Interviewer: What is the target, and where does the binder sit?

Designer: The target is a DUF2507 domain-containing protein. The site is mostly helical, mixing leucines, isoleucines and a tryptophan with charged side chains.

Interviewer: The target sequence is: MARNETCPQPEHYGDATVPAFGYELIRDLLIPELLGKETASILYWSGRKLASRYPLENEQQIIDFFDRAGWGKLEQVSKVKNKMTFECSSPLIESRIKDFPESGSFSLEAGFIAEQIQHQTGCVAETYMEIKSGRQKKVVFLIKWDAKDPIQYASVSE

The starting design, a 74-residue minibinder, is: MSIFEIFRIVFSALWSMKRELGRELWRDLKSGGKLMSPRQFRAKVKIFGAINRAMARLVRLYPEYLRRSRRRRR

Here is the predicted structure of the unmutated complex.
């Protein structure tokens, strides 16, 4: 069977895990050191590009992807006409909020969700982030799309 | 795994994204603006600029590492 050489799949890794410390060293120290003040905007766009390589067809698949990628427990807390809200939590997210209070720390995930929702709705979508304070700190993703801003480029599949 | 290998990986990824964005922007210009909205076009130009600035930063970081490690021999 020919392998899809550019997109690793979760099934390839079985029960393998990595230490959270090593993951966070890359995510929260190394990448920002290399990219500097452009980190948040580049990660947001990179998240959108990543989503294009792992297209998902519904909101539950986005939730499942977050779990498989170790990005946290994603829960949909509301969905109305052209807006959707997720909350995301984990012990790692709590540590990251404490140690790296810049909301840009979740820009990769935000861009990933934006592109998935854009794919699913056919309209340009953007994700906004905020930190929800409380006994358990969470990141909130607010996704907005506009039916008046459709993806003209989406028909390039010619 | 050296810092230079990590630098090359990140720089290569940025370069790839820059090329992809550049092709998208060029195709839209060639089409007379038919492939994306003006808002989408402006957003992509902004990211294109951010990528260029990050690449310039990486070039500065790489020579400084080299200069620091070899300075004593010259």
């Amino acid at each position: 069977m020919a392998r899809n050489e550019t997109c690793p799949q979760p099934e390839h890794y079985g029960d393998a895990t990595v230490p959270a410390f090593g993951y966070e060293l890359i995510r929260d120290l190394l990448i920002p050191e290399l990219l500097g003040k452009e980190t948040a905007s580049i990660l947001y766009w990179s998240g959108r590009k990543l989503a294009s390589r792992y297209p998902l067809e519904n909101e539950q698949q986005i939730i499942d992807f977050f779990d498989r990628a170790g990005w946290g427990k994603l829960e949909q807390v509301s969905k109305v006409k052209n807006k959707m809200t997720f909350e995301c939590s984990s012990p790692l997210i709590e540590s990251r909020i404490k140690d790296f209070p810049e909301s840009g720390s979740f820009s990769l995930e935000a861009g990933f969700i934006a592109e998935q929702i854009q794919h699913q709705t056919g309209c340009v979508a953007e994700t906004y982030m905020e930190i929800k304070s409380g006994r358990q700190k969470k990141v909130v993703f607010l996704i907005k799309w506009d039916a008046k801003d459709p993806i003209q480029y989406a028909s390039v599949s010619e | 795994m050296s810092i230079f290998e990590i630098f090359r990986i990140v720089f290569s990824a940025l370069w790839s994204m820059k090329r992809e964005l550049g092709r998208e922007l060029w195709r839209d210009l060639k089409s007379g603006g038919k492939l994306m909205s003006p808002r989408q076009f402006r957003a992509k130009v902004k990211i294109f600029g951010a990528i260029n600035r990050a690449m310039a930063r990486l070039v500065r970081l790489y020579p400084e590492y080299l200069r620091r490690s070899r300075r004593r021999r010259r």

How are changes judged?

Designer: Each design is compared with the template, meaning the best design so far. All structures and binding outcomes here are computed, not measured.

Interviewer: What does G33->S do in the binder's loop?

Designer: The design ranks about the same, so the template stays. Glycine only grazes the target's Q152, and serine finds no lasting partner.

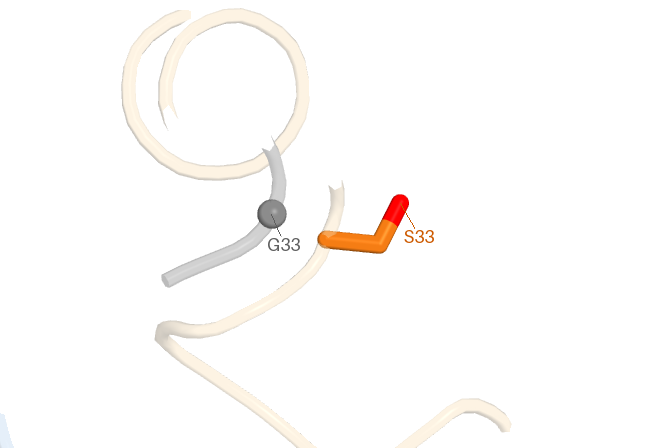
G33->S, with the old side chain gray and the new one orange; target residues, blue in the close-ups, are too distant to be drawn here. These views use one predicted model apiece and draw its polar contacts as dashes; only those that persist from model to model count as bonds in the text.

Interviewer: What about R39->K with R57->K, both in the binder's second helix?

Designer: The pair is predicted to impair binding and is dropped. In the template, R39 forms a salt bridge with target D149, while R57 hydrogen-bonds to the backbone of target E33 and L34 and rests against L35 and G36. Lysine keeps the charge but lacks arginine's broad hydrogen-bonding group. That may matter, but the new complex cannot be placed reliably, and neither change is isolated.

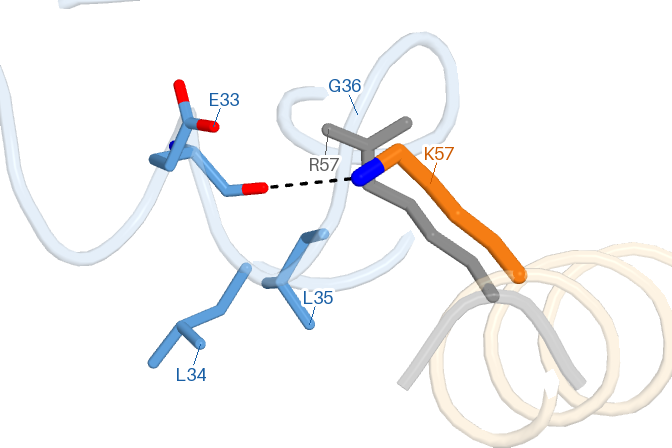
R57->K with target E33, L34, L35 and G36.

Interviewer: And K44->R, in the same helix?

Designer: It ranks better and becomes the template. The lysine has no stable contact, whereas arginine lies against the target's W45. Its flat, positively charged end suits an aromatic ring, which probably explains the gain.

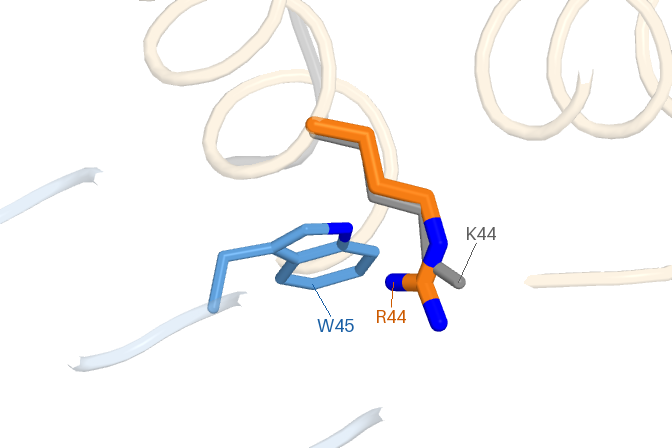
K44->R beside target W45.

Interviewer: How does R44->V fare?

Designer: It is expected to be a much weaker binder, so arginine stays. Valine is presumably too short to reach target W45 as arginine does, though the predicted arrangement is too uncertain to show this.

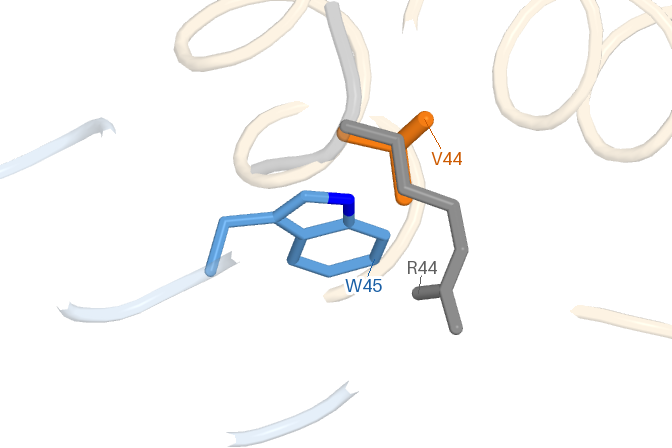
R44->V beside target W45.

Interviewer: What happens with R39->N and L58->V, at opposite ends of the second helix?

Designer: That design ranks worse and is set aside. Position 39 loses an already faint contact with target D149. L58 sits against target L34, which the smaller valine hardly reaches. Looser hydrophobic packing is a plausible cause, but either change could contribute.

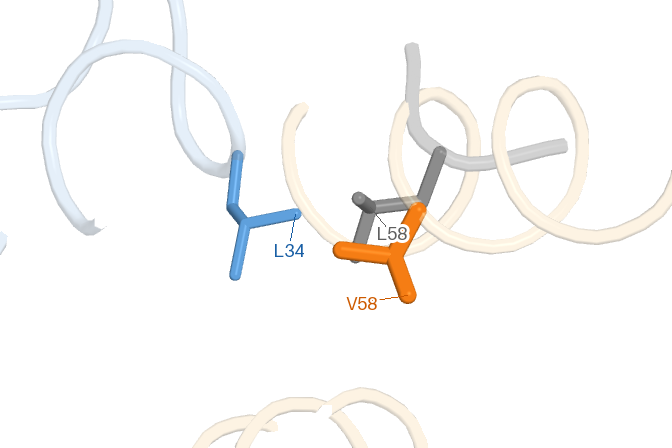
L58->V beside target L34.

Interviewer: And R44->I?

Designer: It is predicted to impair binding severely and is not kept. No dependable structure emerges, but the result suggests that hydrophobic bulk on a branched side chain cannot replace arginine's contact with target W45.

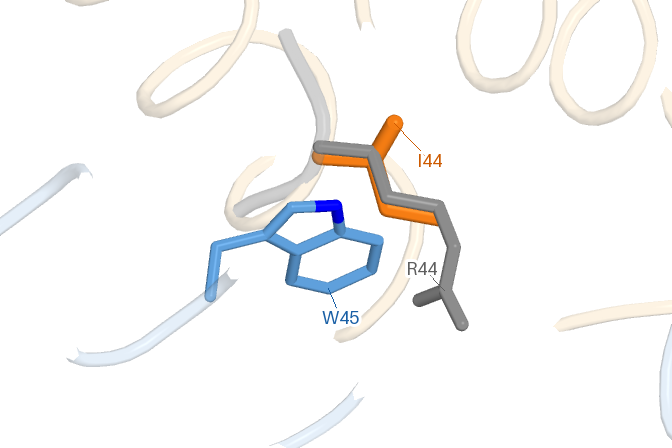
R44->I beside target W45.

Interviewer: What does R57->T do?

Designer: The design ranks far worse, leaving the template as it is. Its placement is uncertain, but this single change shows that the arginine matters. Threonine is probably too short to supply the hydrogen bonds to the backbone of target E33 and L34.

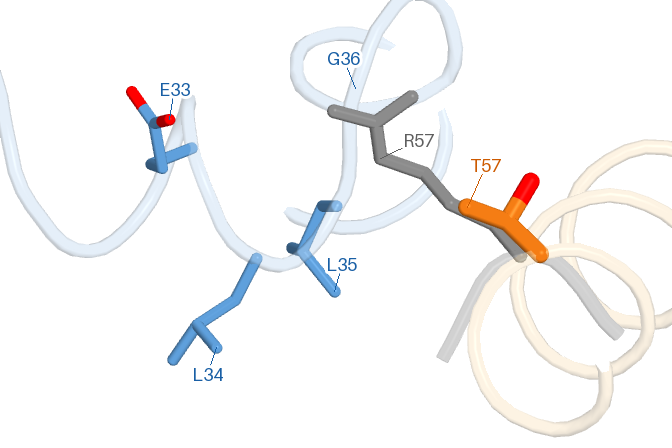
R57->T with target E33, L34, L35 and G36.

Interviewer: How about I6->Q, in the first helix, together with R57->H?

Designer: A much weaker binder is expected, and neither is kept. Glutamine puts a polar group where isoleucine meets target L30, and histidine has less reach toward the target backbone than arginine. Both could hurt, and there is no trustworthy geometry to consult.

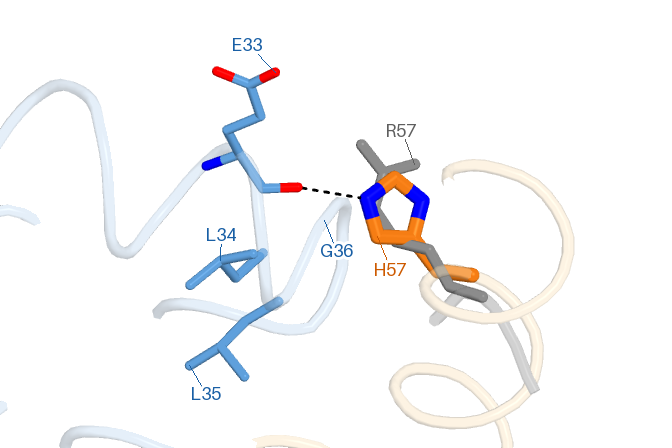
R57->H with target E33, L34, L35 and G36.

Interviewer: And A50->G with R57->A?

Designer: This ranks far worse and is discarded. A50, in the second helix, lies against target E38. Glycine removes its methyl group and may loosen the helix, while alanine at 57 cannot make side-chain hydrogen bonds. These are inferences, since the binder's position is unresolved.

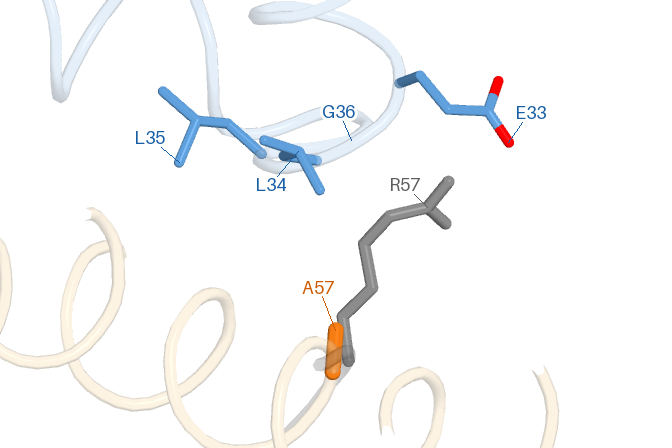
R57->A with target E33, L34, L35 and G36.

Interviewer: What comes of F7->I in the first helix and K34->R in the loop?

Designer: Together they are predicted to improve binding, and both enter the template. F7 has no consistent contact, while I7 brushes target L34. Binder residue 34 skims target Q152 before and after, and binder R57 loses its contact with target L35. These small shifts do not explain the gain or assign it to either change.

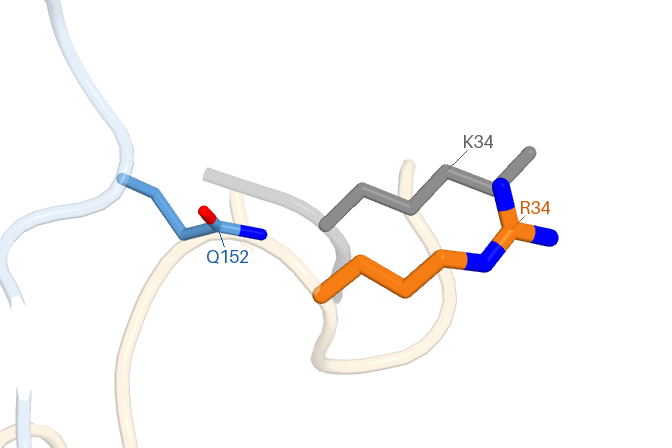
K34->R beside target Q152.

Interviewer: What about I51->V, in the second helix?

Designer: Predicted binding is essentially unchanged, and isoleucine stays. It nestles against target I42, which valine only just reaches, so a little less contact here seems tolerable.

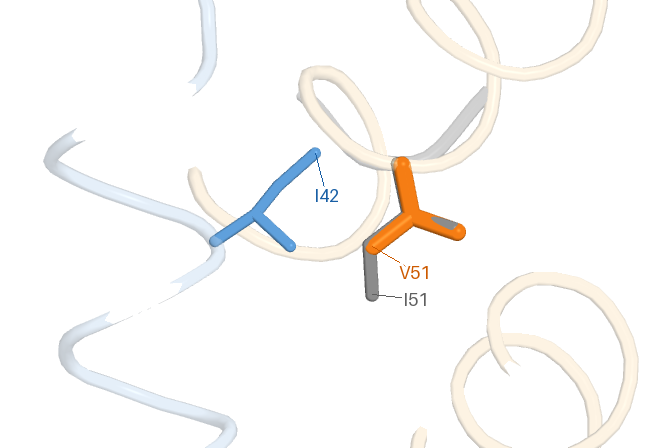
I51->V beside target I42.

Interviewer: And I51->M?

Designer: It ranks about level with the template and is not adopted. Flexible methionine keeps the contact with target I42 and extends to W45, while binder R57 regains target L35. The added contacts bring no evident advantage.

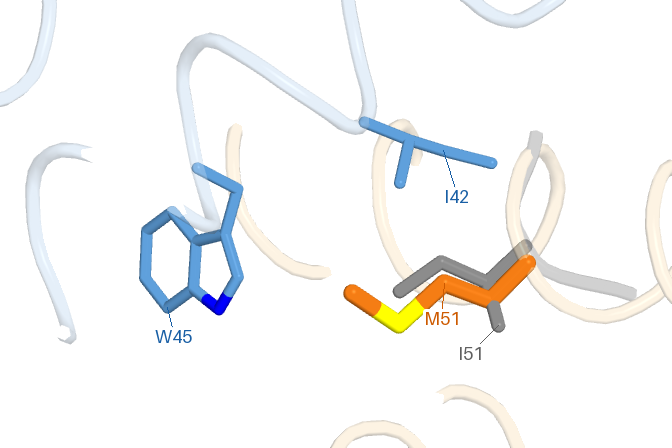
I51->M with target I42 and W45.

Interviewer: What does Q40->K do, early in the second helix?

Designer: It is expected to make a far weaker binder, so glutamine remains. Glutamine leans on target V124, and lysine keeps only a trace of that contact. This hardly accounts for so large a drop, although a new charge beside a hydrophobic side chain may be costly.

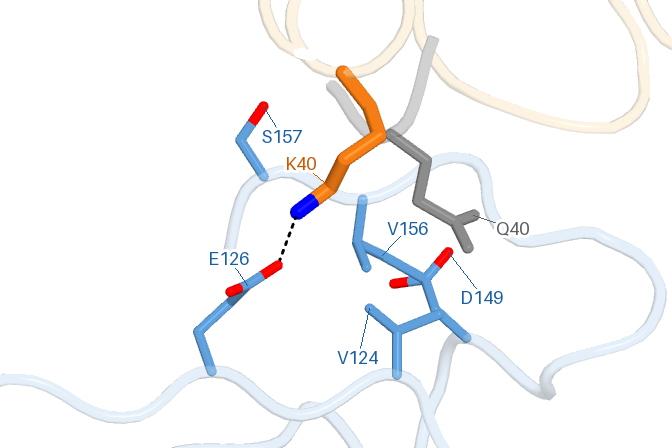
Q40->K with target V124, E126, D149, V156 and S157.

Interviewer: How do R34->A and R53->D fare together?

Designer: They rank worse and are left out. Alanine gives up the loop's light touch on target Q152. R53, in the second helix, lies along target E38 and forms a salt bridge with it, whereas aspartate brings two negative charges together. Elsewhere, binder I6 loses target L30, binder A54 loses target E38, and binder R57 trades its hydrogen bond to the target's L34 backbone for a salt bridge with E33. Repulsion is a likely cause, though it is not isolated.

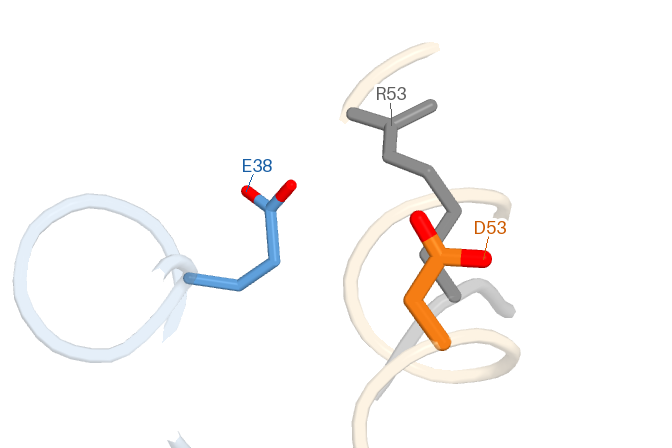
R53->D beside target E38.

Interviewer: And R57->N?

Designer: That change is predicted to impair binding, so arginine is retained. Arginine hydrogen-bonds to the backbone of target E33 and L34 and touches G36, but asparagine holds no lasting contact. It can donate hydrogen bonds too, so it may lack the reach or the charge.

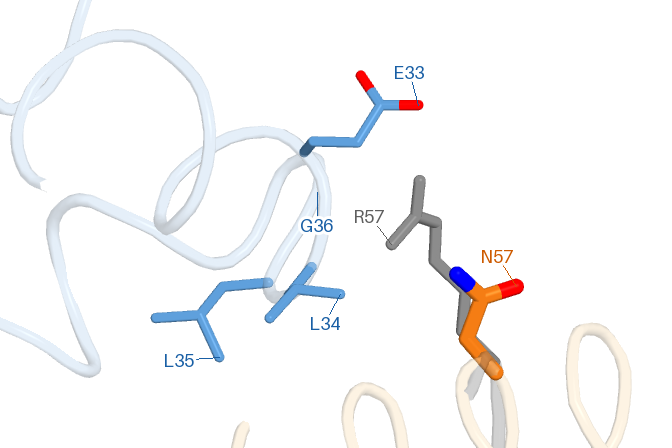
R57->N with target E33, L34, L35 and G36.

Interviewer: What happens with L58->I?

Designer: The design ranks better and becomes the template. Both side chains sit against target L34, and the differences appear nearby. Binder A54 moves from target E38 to L35, binder Y62 gains a hydrogen bond to target E33, and binder R57 loses its bond to the target's L34 backbone. Isoleucine may settle the helix differently while keeping the bulk that valine lacks.

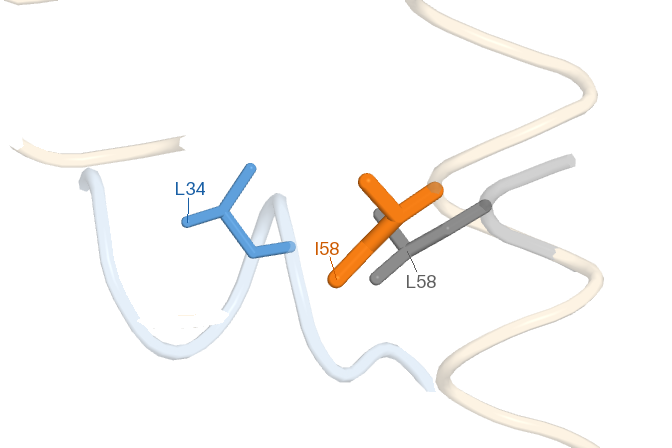
L58->I beside target L34.

Interviewer: What does I51->V do on this template?

Designer: It makes no clear difference to the ranking and is not carried forward. Valine now maintains the contact with target I42, while binder M17 loses target S46. Again, the smaller hydrophobic side chain seems adequate.

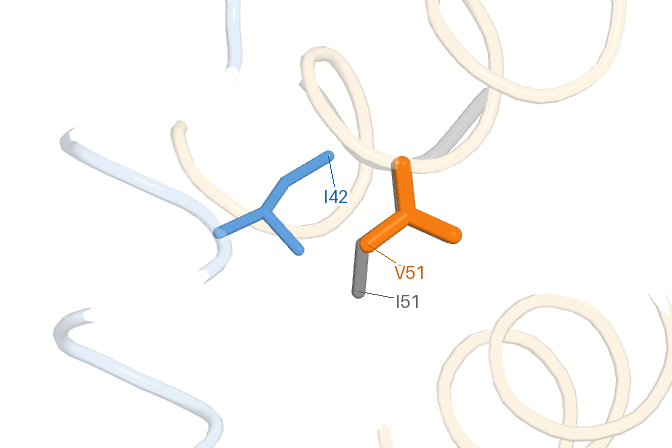
I51->V beside target I42.

Interviewer: And F48->Y, in the second helix?

Designer: Binding is expected to be much the same, and phenylalanine stays. Neither ring engages the target steadily, so the added hydroxyl probably has little to act on.

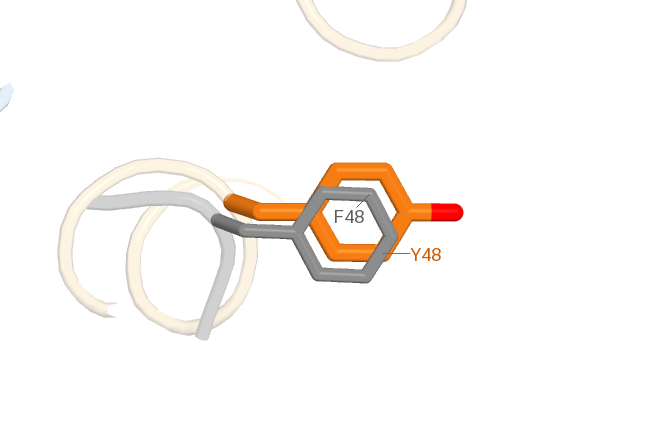
F48->Y, with no target residue near enough to be drawn.

Interviewer: What about R44->L with I51->T?

Designer: The pair ranks far worse and is dropped. The contacts of position 44 with target W45 and position 51 with target I42 both become marginal, and binder M17 shifts from target S46 to I42 and W45. The other replacements of R44 suggest that losing arginine could be enough, but polar threonine may add to the cost.

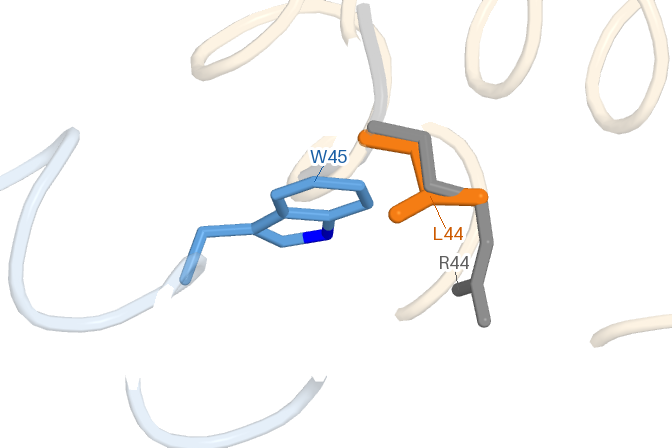
R44->L beside target W45.

Interviewer: Which design is best overall?

Designer: The one carrying F7->I, K34->R, K44->R and L58->I. It ranks far better than the start, and its interface is predicted with confidence.

Its sequence is: MSIFEIIRIVFSALWSMKRELGRELWRDLKSGGRLMSPRQFRARVKIFGAINRAMARIVRLYPEYLRRSRRRRR

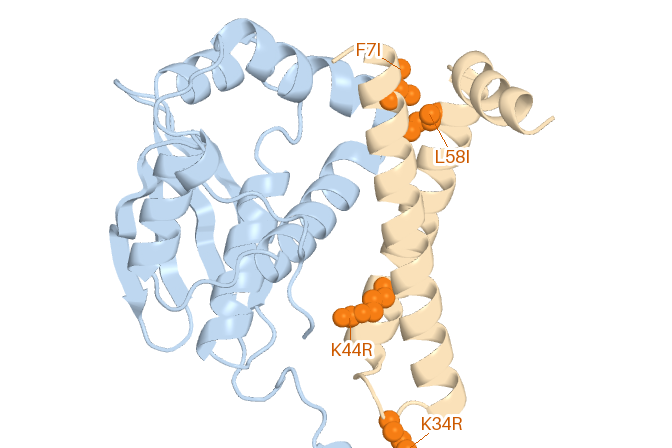
The whole final complex, with the target pale blue, the binder pale orange and side chains that differ from the start as orange spheres.

Interviewer: So what does this target want from a binder?

Designer: The predictions most clearly favor arginine at binder position 44, against target W45, and at 57, reaching the target backbone at E33. They also favor glutamine over lysine at binder position 40, for unclear reasons.

The modelled hydrophobic core puts binder I3 and I6 on target L30, binder I7, V10 and I58 on target L34, binder L14 and A54 on target L35, and binder L21 and I47 on target W45. Most of these are never varied alone, but isoleucine is preferred to leucine at 58. Binder position 51, facing target I42, accepts isoleucine, valine or methionine. Around the core, binder R53 and E20 form salt bridges with target E38 and K49 respectively, and binder Y62 hydrogen-bonds to target E33.

The predictions argue against shorter side chains at binder positions 44 and 57, and against lysine at 40. More tentatively, because the evidence comes from paired changes, they disfavor a negative charge at 53 and a smaller side chain at 58.